# Side-chain requirements for a nanobody against a phage head closure protein

A glutamate on a strand of the Bacillaceae phage head closure protein was the focus of the site studied here: the first and second binding loops (CDR1 and CDR2) of the starting nanobody both hydrogen-bonded to it. All structures and binding effects described below were predicted by computation, and none was measured.

Target sequence: MVNVIIQRYMEIDDGMGGKDYDWDNHLEIEGTLDQLSGDEVLASDKLGELSSHIFIIFEIVDVKRGDRFLVGDNKDIYNVTNVDNPNNMDRHLEIKLKYTGERYG

Starting nanobody: QVQLVETGGGLVQPGGSLRLSCTASGFTFKNYFMYWVRQAPGKGLEWLSEIGGLGGTTSYADSVKGRFTISRDNAKNTLYLQMNSLQPDDTAVYFCAKPNGGRGGIISSNDYWGQGTQVTVSS

Predicted starting complex, target first:
Amino acid sequence: MVNVIIQRYMEIDDGMGGKDYDWDNHLEIEGTLDQLSGDEVLASDKLGELSSHIFIIFEIVDVKRGDRFLVGDNKDIYNVTNVDNPNNMDRHLEIKLKYTGERYG
Amino acid sequence: QVQLVETGGGLVQPGGSLRLSCTASGFTFKNYFMYWVRQAPGKGLEWLSEIGGLGGTTSYADSVKGRFTISRDNAKNTLYLQMNSLQPDDTAVYFCAKPNGGRGGIISSNDYWGQGTQVTVSS
């Protein structure tokens, strides 16, 4: 199990009629992070959502494609590429991620 | 609907302590970052502290670091602010908030807010 911070890129209204966007701390959750196999990476690439990892959490949380994960104490950055609720059973989420190689902060 | 209710404010002498509570409803409290802000008389909003959904990530404004402690009890859907070594400058209405744009030192009008609780520090 690993703790992750989920950030969401959000429109910020600055009161001047312009549109600013920034990353906001959205959720802090716990789950399992696994690296995809070479075949799984290739399959994700063919679907247009190249992914390197999968995160599994046994509850339904408000995560969507375009969010990013900050993983562990190092806050390694992973981009959310896909969120799946298998068979619409509302029991767990399978979240595909692409590791960026960068750290937050 | 998201509701946040602050309690625990009151009158305290300088050097005293108070513990504020914020009871949350209308959303899955345990997963969300939560934060405290205050508004002193005649002043704007000041961000004070935030805490992650699991309680593992905290940050504080320099003005309160070392004196205030943020915490949460996810079983009770309650956010806390322990305030020690209170001074007259800490006099303010204190609000808890659920962020849509909360980072250290940034307050967003899109956030959800409670009605606030008054803290008065008077000699």

Numbering is sequential along each chain and follows no antibody scheme, and residues are the nanobody's unless assigned to the target. Initially, Asn31, Gly53, Leu54 and Thr57 gathered around that glutamate, target Glu28, while Lys30 and Arg103 formed salt bridges with target Glu59 and Asp22, respectively. Each variant was compared with the parent sequence, meaning the best design up to that point.

## 1. Phe33→Ile, Gly55→Phe and Gly102→Ala

Combining Phe33→Ile in CDR1, Gly55→Phe in CDR2 and Gly102→Ala in CDR3 gave a variant that ranked lower. Phe33 had rested against target Ile5, Asn25 and Leu27, whereas both glycines only grazed the surface. The variant could not be placed reliably, and the loss could not be assigned to one swap.

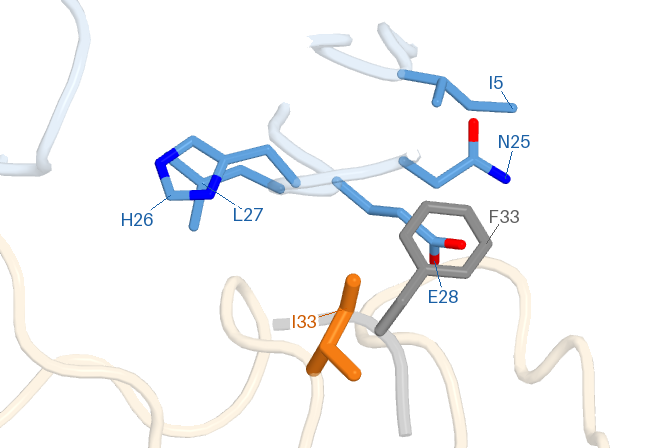
Phe33→Ile beside target Ile5 and Asn25 to Glu28, with the old side chain in gray, the new one in orange and target residues in blue. In every panel, a dashed line is a polar contact in that particular model; the description keeps to bonds found in a majority of the models.

## 2. Phe33→Tyr

Predicted affinity decreased with Phe33→Tyr. The original packing against target Ile5, Asn25 and Leu27 gave way to an uncertain pose. Tyrosine adds only a hydroxyl, so this partly hydrophobic patch may lack room or a partner for that group.

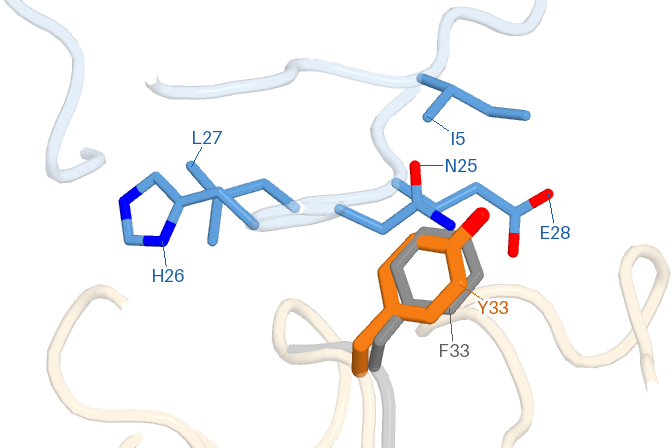
Phe33→Tyr with target Ile5 and Asn25 to Glu28.

## 3. Gly55→Thr

Gly55→Thr in CDR2 was predicted to be neutral. Threonine packed against and hydrogen-bonded to target Glu28, which glycine had only brushed, and Asn31 gained a hydrogen bond to target Glu59. The added contacts brought no net advantage, and the swap was not kept.

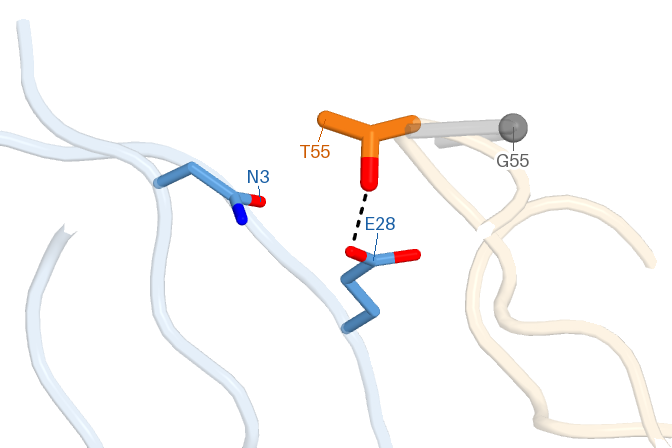
Gly55→Thr near target Asn3 and Glu28.

## 4. Asn110→Ser

With Asn110→Ser in CDR3, computed binding stayed about level. Asparagine had scarcely reached target Glu11 and serine made no lasting contact, suggesting a peripheral position. The parent sequence was retained.

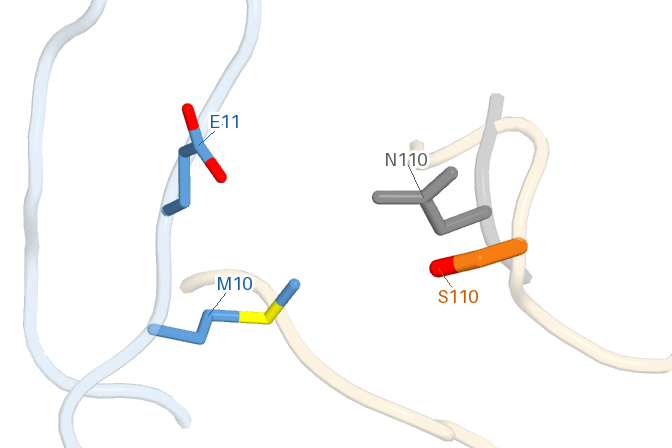
Asn110→Ser with target Met10 and Glu11.

## 5. Tyr32→Ser

The CDR1 swap Tyr32→Ser made the nanobody less likely to bind, by the model. Tyrosine had lain against target His26 and Leu27, and no dependable pose emerged without it. This parent sequence apparently relied on the ring's support.

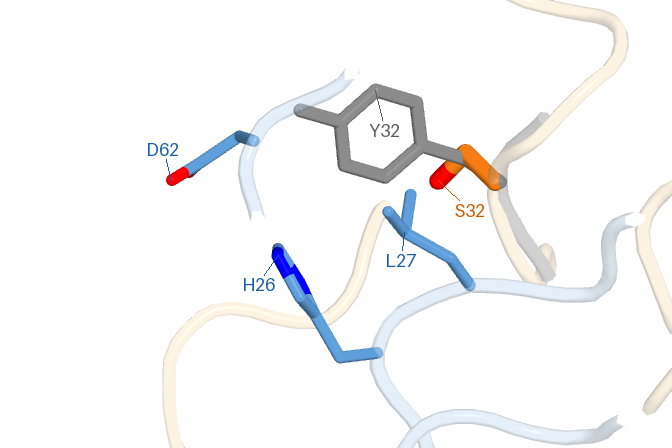
Tyr32→Ser with target His26, Leu27 and Asp62.

## 6. Phe33→Ile

On its own, Phe33→Ile ranked far lower than the parent sequence. No reliable complex was obtained. Isoleucine is hydrophobic, but its branched shape probably cannot replace a flat ring across target Ile5, Asn25 and Leu27. The contacts did not explain why the first variant, which included this swap, suffered less.

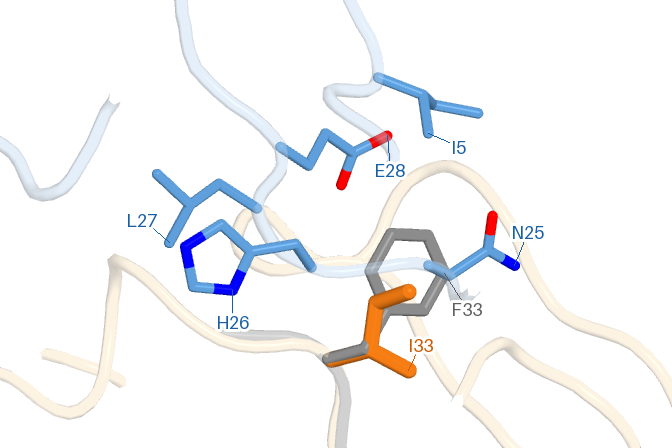
Phe33→Ile laid onto the earlier design's pose, beside target Ile5 and Asn25 to Glu28.

## 7. Gly101→Leu

Predicted affinity was essentially unchanged by Gly101→Leu in CDR3. A backbone hydrogen bond to target Asp24 was exchanged for packing against target Arg8 and Met10. The two effects may have cancelled, and glycine stayed.

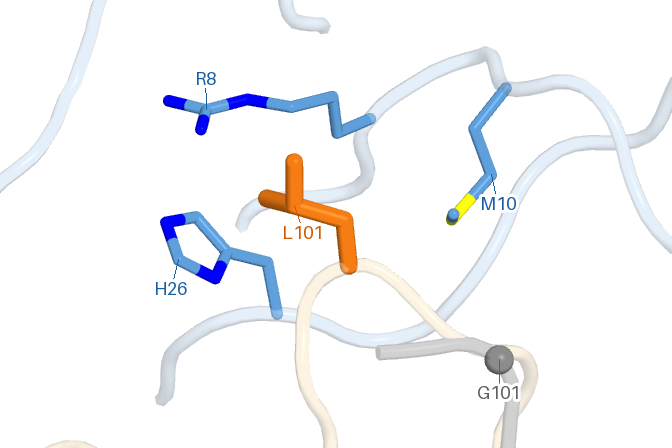
Gly101→Leu with target Arg8, Met10 and His26, the old binder laid onto the new pose.

## 8. Gly55→Ala, Gly104→Arg and Ile106→Gly

When Gly55→Ala in CDR2 joined Gly104→Arg and Ile106→Gly in CDR3, computed binding went up. Ala55 turned a glancing contact with target Glu28 into packing and a backbone hydrogen bond. Positions 104 and 106, previously without steady partners, now brushed target Glu11, and Gly106 also grazed target Lys19.

Elsewhere, Asn31 and the Gly56 backbone gained hydrogen bonds to target Glu59 and Glu28, respectively, and Ile107 settled against target Asp13. No single swap could be credited, and all three entered the parent sequence.

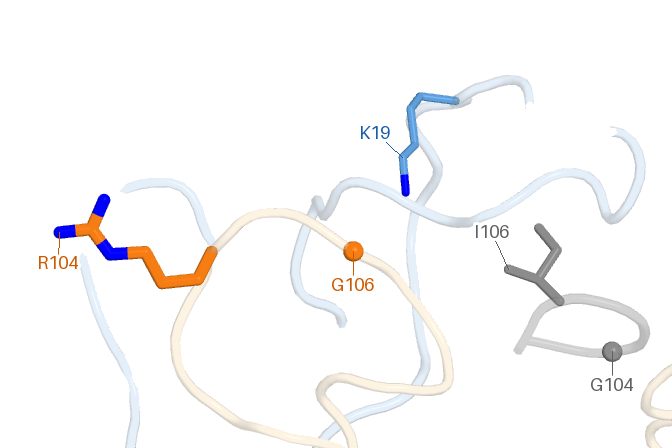
Gly104→Arg and Ile106→Gly with target Lys19, the old binder laid onto the new pose.

## 9. Gly52→His, Leu54→Lys and Gly101→Arg

Together, Gly52→His and Leu54→Lys in CDR2 and Gly101→Arg in CDR3 were predicted to be strongly deleterious. Gly52 had skimmed target Glu28, while Leu54 paired with that residue's backbone and lay against target Ile29 and Glu30. Gly101 had made a backbone hydrogen bond to target Arg8. The pose became uncertain, perhaps through crowding near the strand, although the swaps were not tested separately.

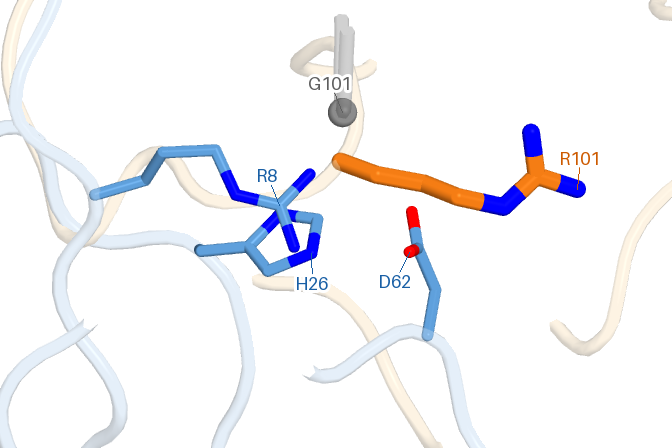
Gly101→Arg laid onto the earlier design's pose, with target Arg8, His26 and Asp62.

## 10. Phe33→Asn

Phe33→Asn sharply decreased predicted affinity. In this parent sequence, Phe33 covered target Ile5 and Asn25 to Glu28, and its backbone bonded to that of target His26. Small, polar asparagine presumably could not cover the same surface, and the variant had no trustworthy placement.

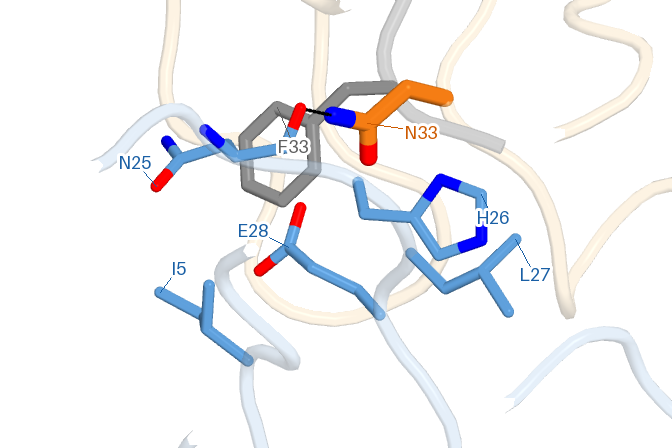
Phe33→Asn beside target Ile5 and Asn25 to Glu28.

## 11. Phe33→Thr

The Phe33→Thr variant was much less likely to bind, by the model. No convincing pose replaced the packing around target Ile5 and Leu27. Threonine is branched like isoleucine but smaller and more polar, which probably made it another poor substitute for the ring.

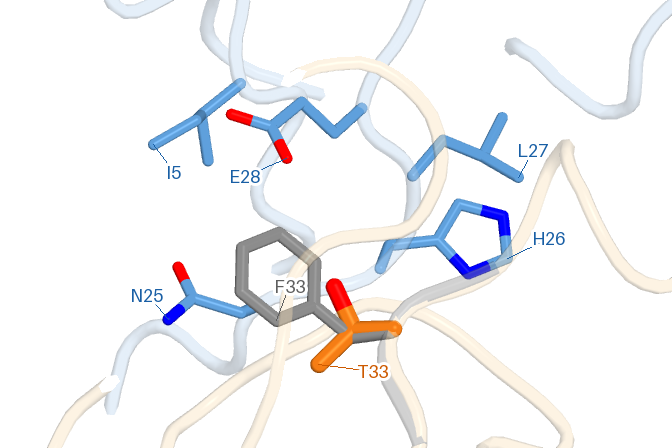
Phe33→Thr laid onto the earlier design's pose, with target Ile5 and Asn25 to Glu28.

## 12. Tyr32→Arg

Computed binding went down with Tyr32→Arg. Arginine still leaned on target Leu27 and replaced packing against target His26 with a hydrogen bond. However, Asn31 lost its bond to target Glu59, Phe33 its backbone bond to target His26, and Ile107 its contact with target Asp13. These losses may have outweighed the local gain.

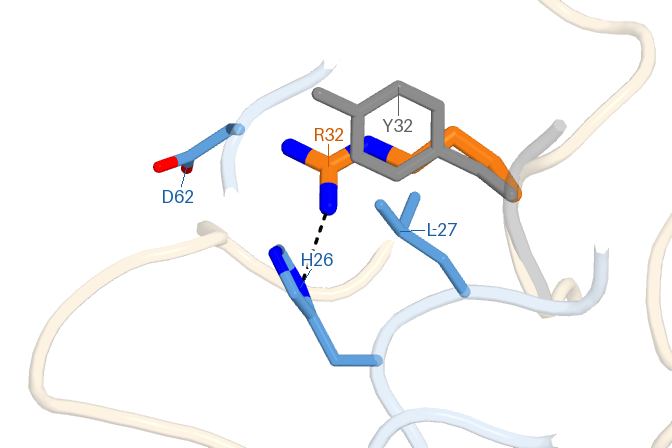
Tyr32→Arg with target His26, Leu27 and Asp62.

## 13. Phe33→His

Phe33→His ranked far lower. The variant could not be positioned with confidence, even though histidine is flat and aromatic. Its smaller, more polar ring seemingly suited target Ile5 and Leu27 much less well than a phenyl ring did.

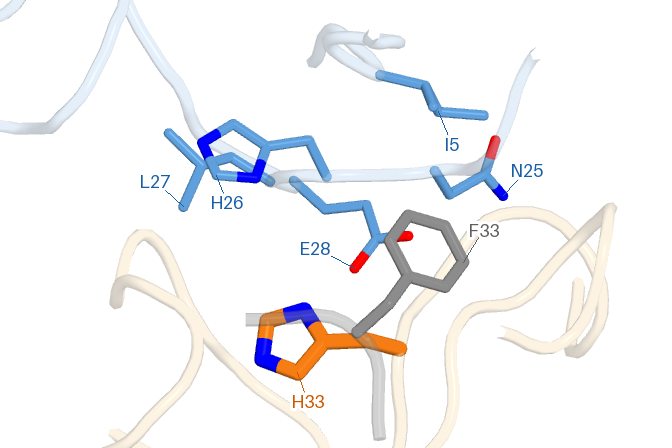
Phe33→His beside target Ile5 and Asn25 to Glu28.

## 14. Tyr32→Ser

In the current parent sequence, Tyr32→Ser was predicted to be beneficial, and it was carried forward. Serine gave up the packing against target His26 and only grazed target Leu27, but the pose shifted. Gly102 gained a backbone-to-backbone hydrogen bond with target Asp13, and Arg103 gained packing and a backbone hydrogen bond with target Asp24. Meanwhile, Phe33 lost its backbone bond to target His26, and Ile107 left target Asp13.

The same swap had ranked lower in variant 5. The changes inherited from variant 8 may have opened an alternative pose, supported by CDR3, that a small residue here allowed the nanobody to adopt.

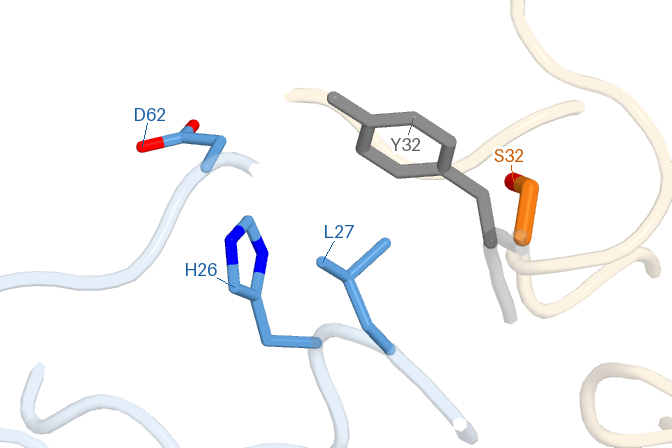
Tyr32→Ser beside target His26, Leu27 and Asp62.

## 15. Asn100→Gln

Asn100→Gln in CDR3 increased predicted affinity and joined the parent sequence. Neither asparagine nor the slightly longer glutamine touched the target consistently, so the contacts did not explain the gain.

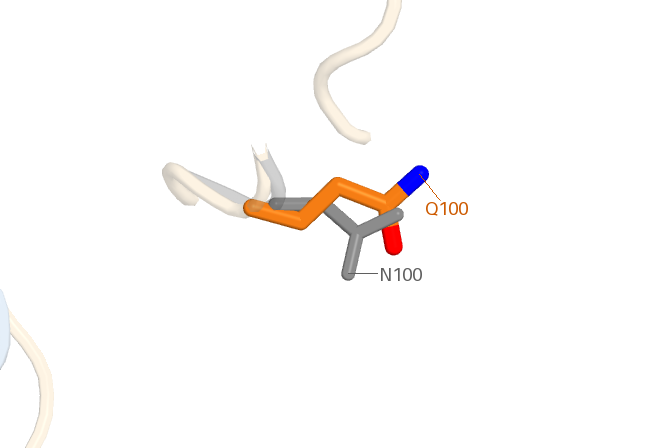
Asn100→Gln, with no target residue close enough to be drawn.

## 16. Ser32→Tyr, Ala55→Ser and Arg104→Gly

With Ser32→Tyr, Ala55→Ser and Arg104→Gly, one in each loop, computed binding went down steeply. Tyr32 and the Phe33 backbone recovered their earlier contacts in a shifted pose, but position 55 lost its packing against target Asn3. Arg104 had by now lain against target Ile12 and formed salt bridges with target Asp14 and Asp20, none of which glycine retained.

Phe33 also parted from target Glu28, and Arg103 lost a salt bridge to target Asp24. Reduced charge pairing was a plausible cause, but the swaps' effects could not be separated.

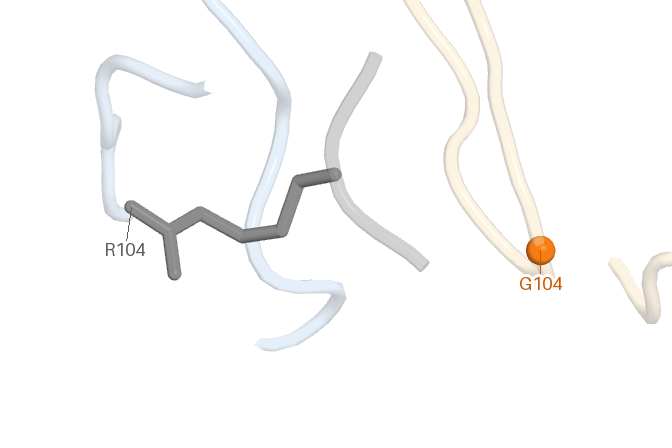
Arg104→Gly, the old binder laid onto the new pose, with no target residue close enough to be drawn.

## 17. Arg103→Gln

The CDR3 swap Arg103→Gln was predicted to be highly deleterious. Arginine had held target Asp24 through packing, a backbone hydrogen bond and a salt bridge, whereas uncharged glutamine lay against target His26, Leu27 and Asp62. As the pose moved, Lys30 switched from target Glu59 to target Glu30, Asn31 lost its backbone pairing with target Glu28, and Phe33 left target Ile5. New contacts from Asn31 and Leu54 did not compensate, suggesting that Arg103 helped to align the whole interface.

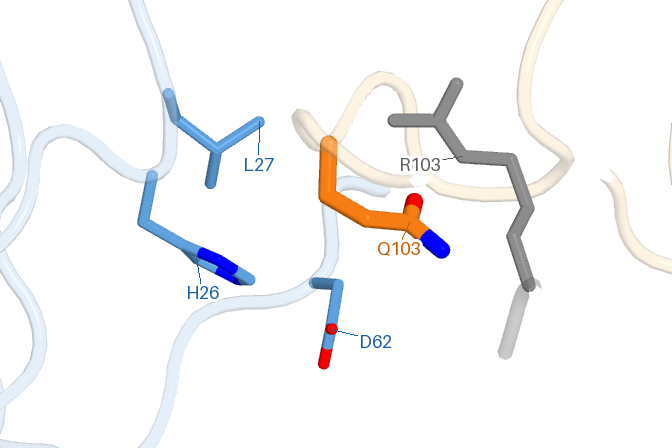
Arg103→Gln with target His26, Leu27 and Asp62, the old binder laid onto the new pose.

## What the predictions favored

The best design was variant 15, carrying Tyr32→Ser, Gly55→Ala, Asn100→Gln, Gly104→Arg and Ile106→Gly. It ranked far higher than the starting nanobody, and its interface was predicted with confidence.

Final sequence: QVQLVETGGGLVQPGGSLRLSCTASGFTFKNSFMYWVRQAPGKGLEWLSEIGGLAGTTSYADSVKGRFTISRDNAKNTLYLQMNSLQPDDTAVYFCAKPQGGRRGGISSNDYWGQGTQVTVSS

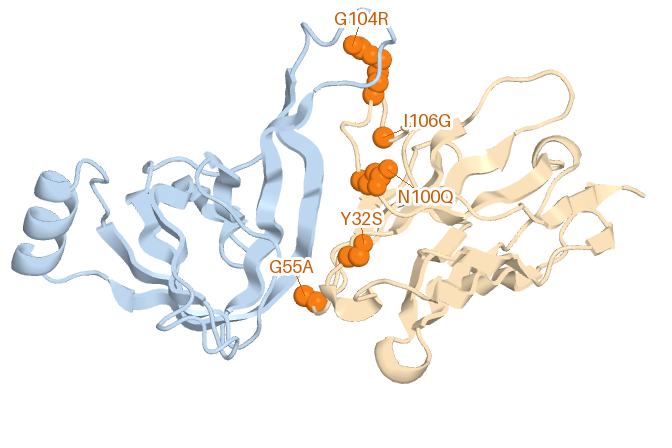
The final complex, with the target in pale blue, the binder in pale orange and side chains that differ from the start as orange spheres.

Along the target's strands, the predictions favored phenylalanine at position 33, spread over target Ile5 and Asn25 to Glu28. Around it, the best design kept hydrogen bonds from Asn31, Gly53 and Thr57 to target Glu28, hydrophobic Leu54 against target Ile29, and positive Lys30 opposite target Glu59. On the CDR3 side, they favored arginine at 103, facing target Asp24. Arg104 complemented target Asp14 and Asp20, although it was never tested alone, and Gly102, Ser108 and Ser109 hydrogen-bonded to target Asp13.

Glutamine was preferred at 100 for no evident reason, and serine at 32 only after positions 55, 104 and 106 had changed. The predictions argued against branched, polar or hydroxyl-bearing replacements for Phe33, against arginine at 32, against the combination of bulky, polar or charged swaps at 52, 54 and 101, and against removing the positive charge at 103.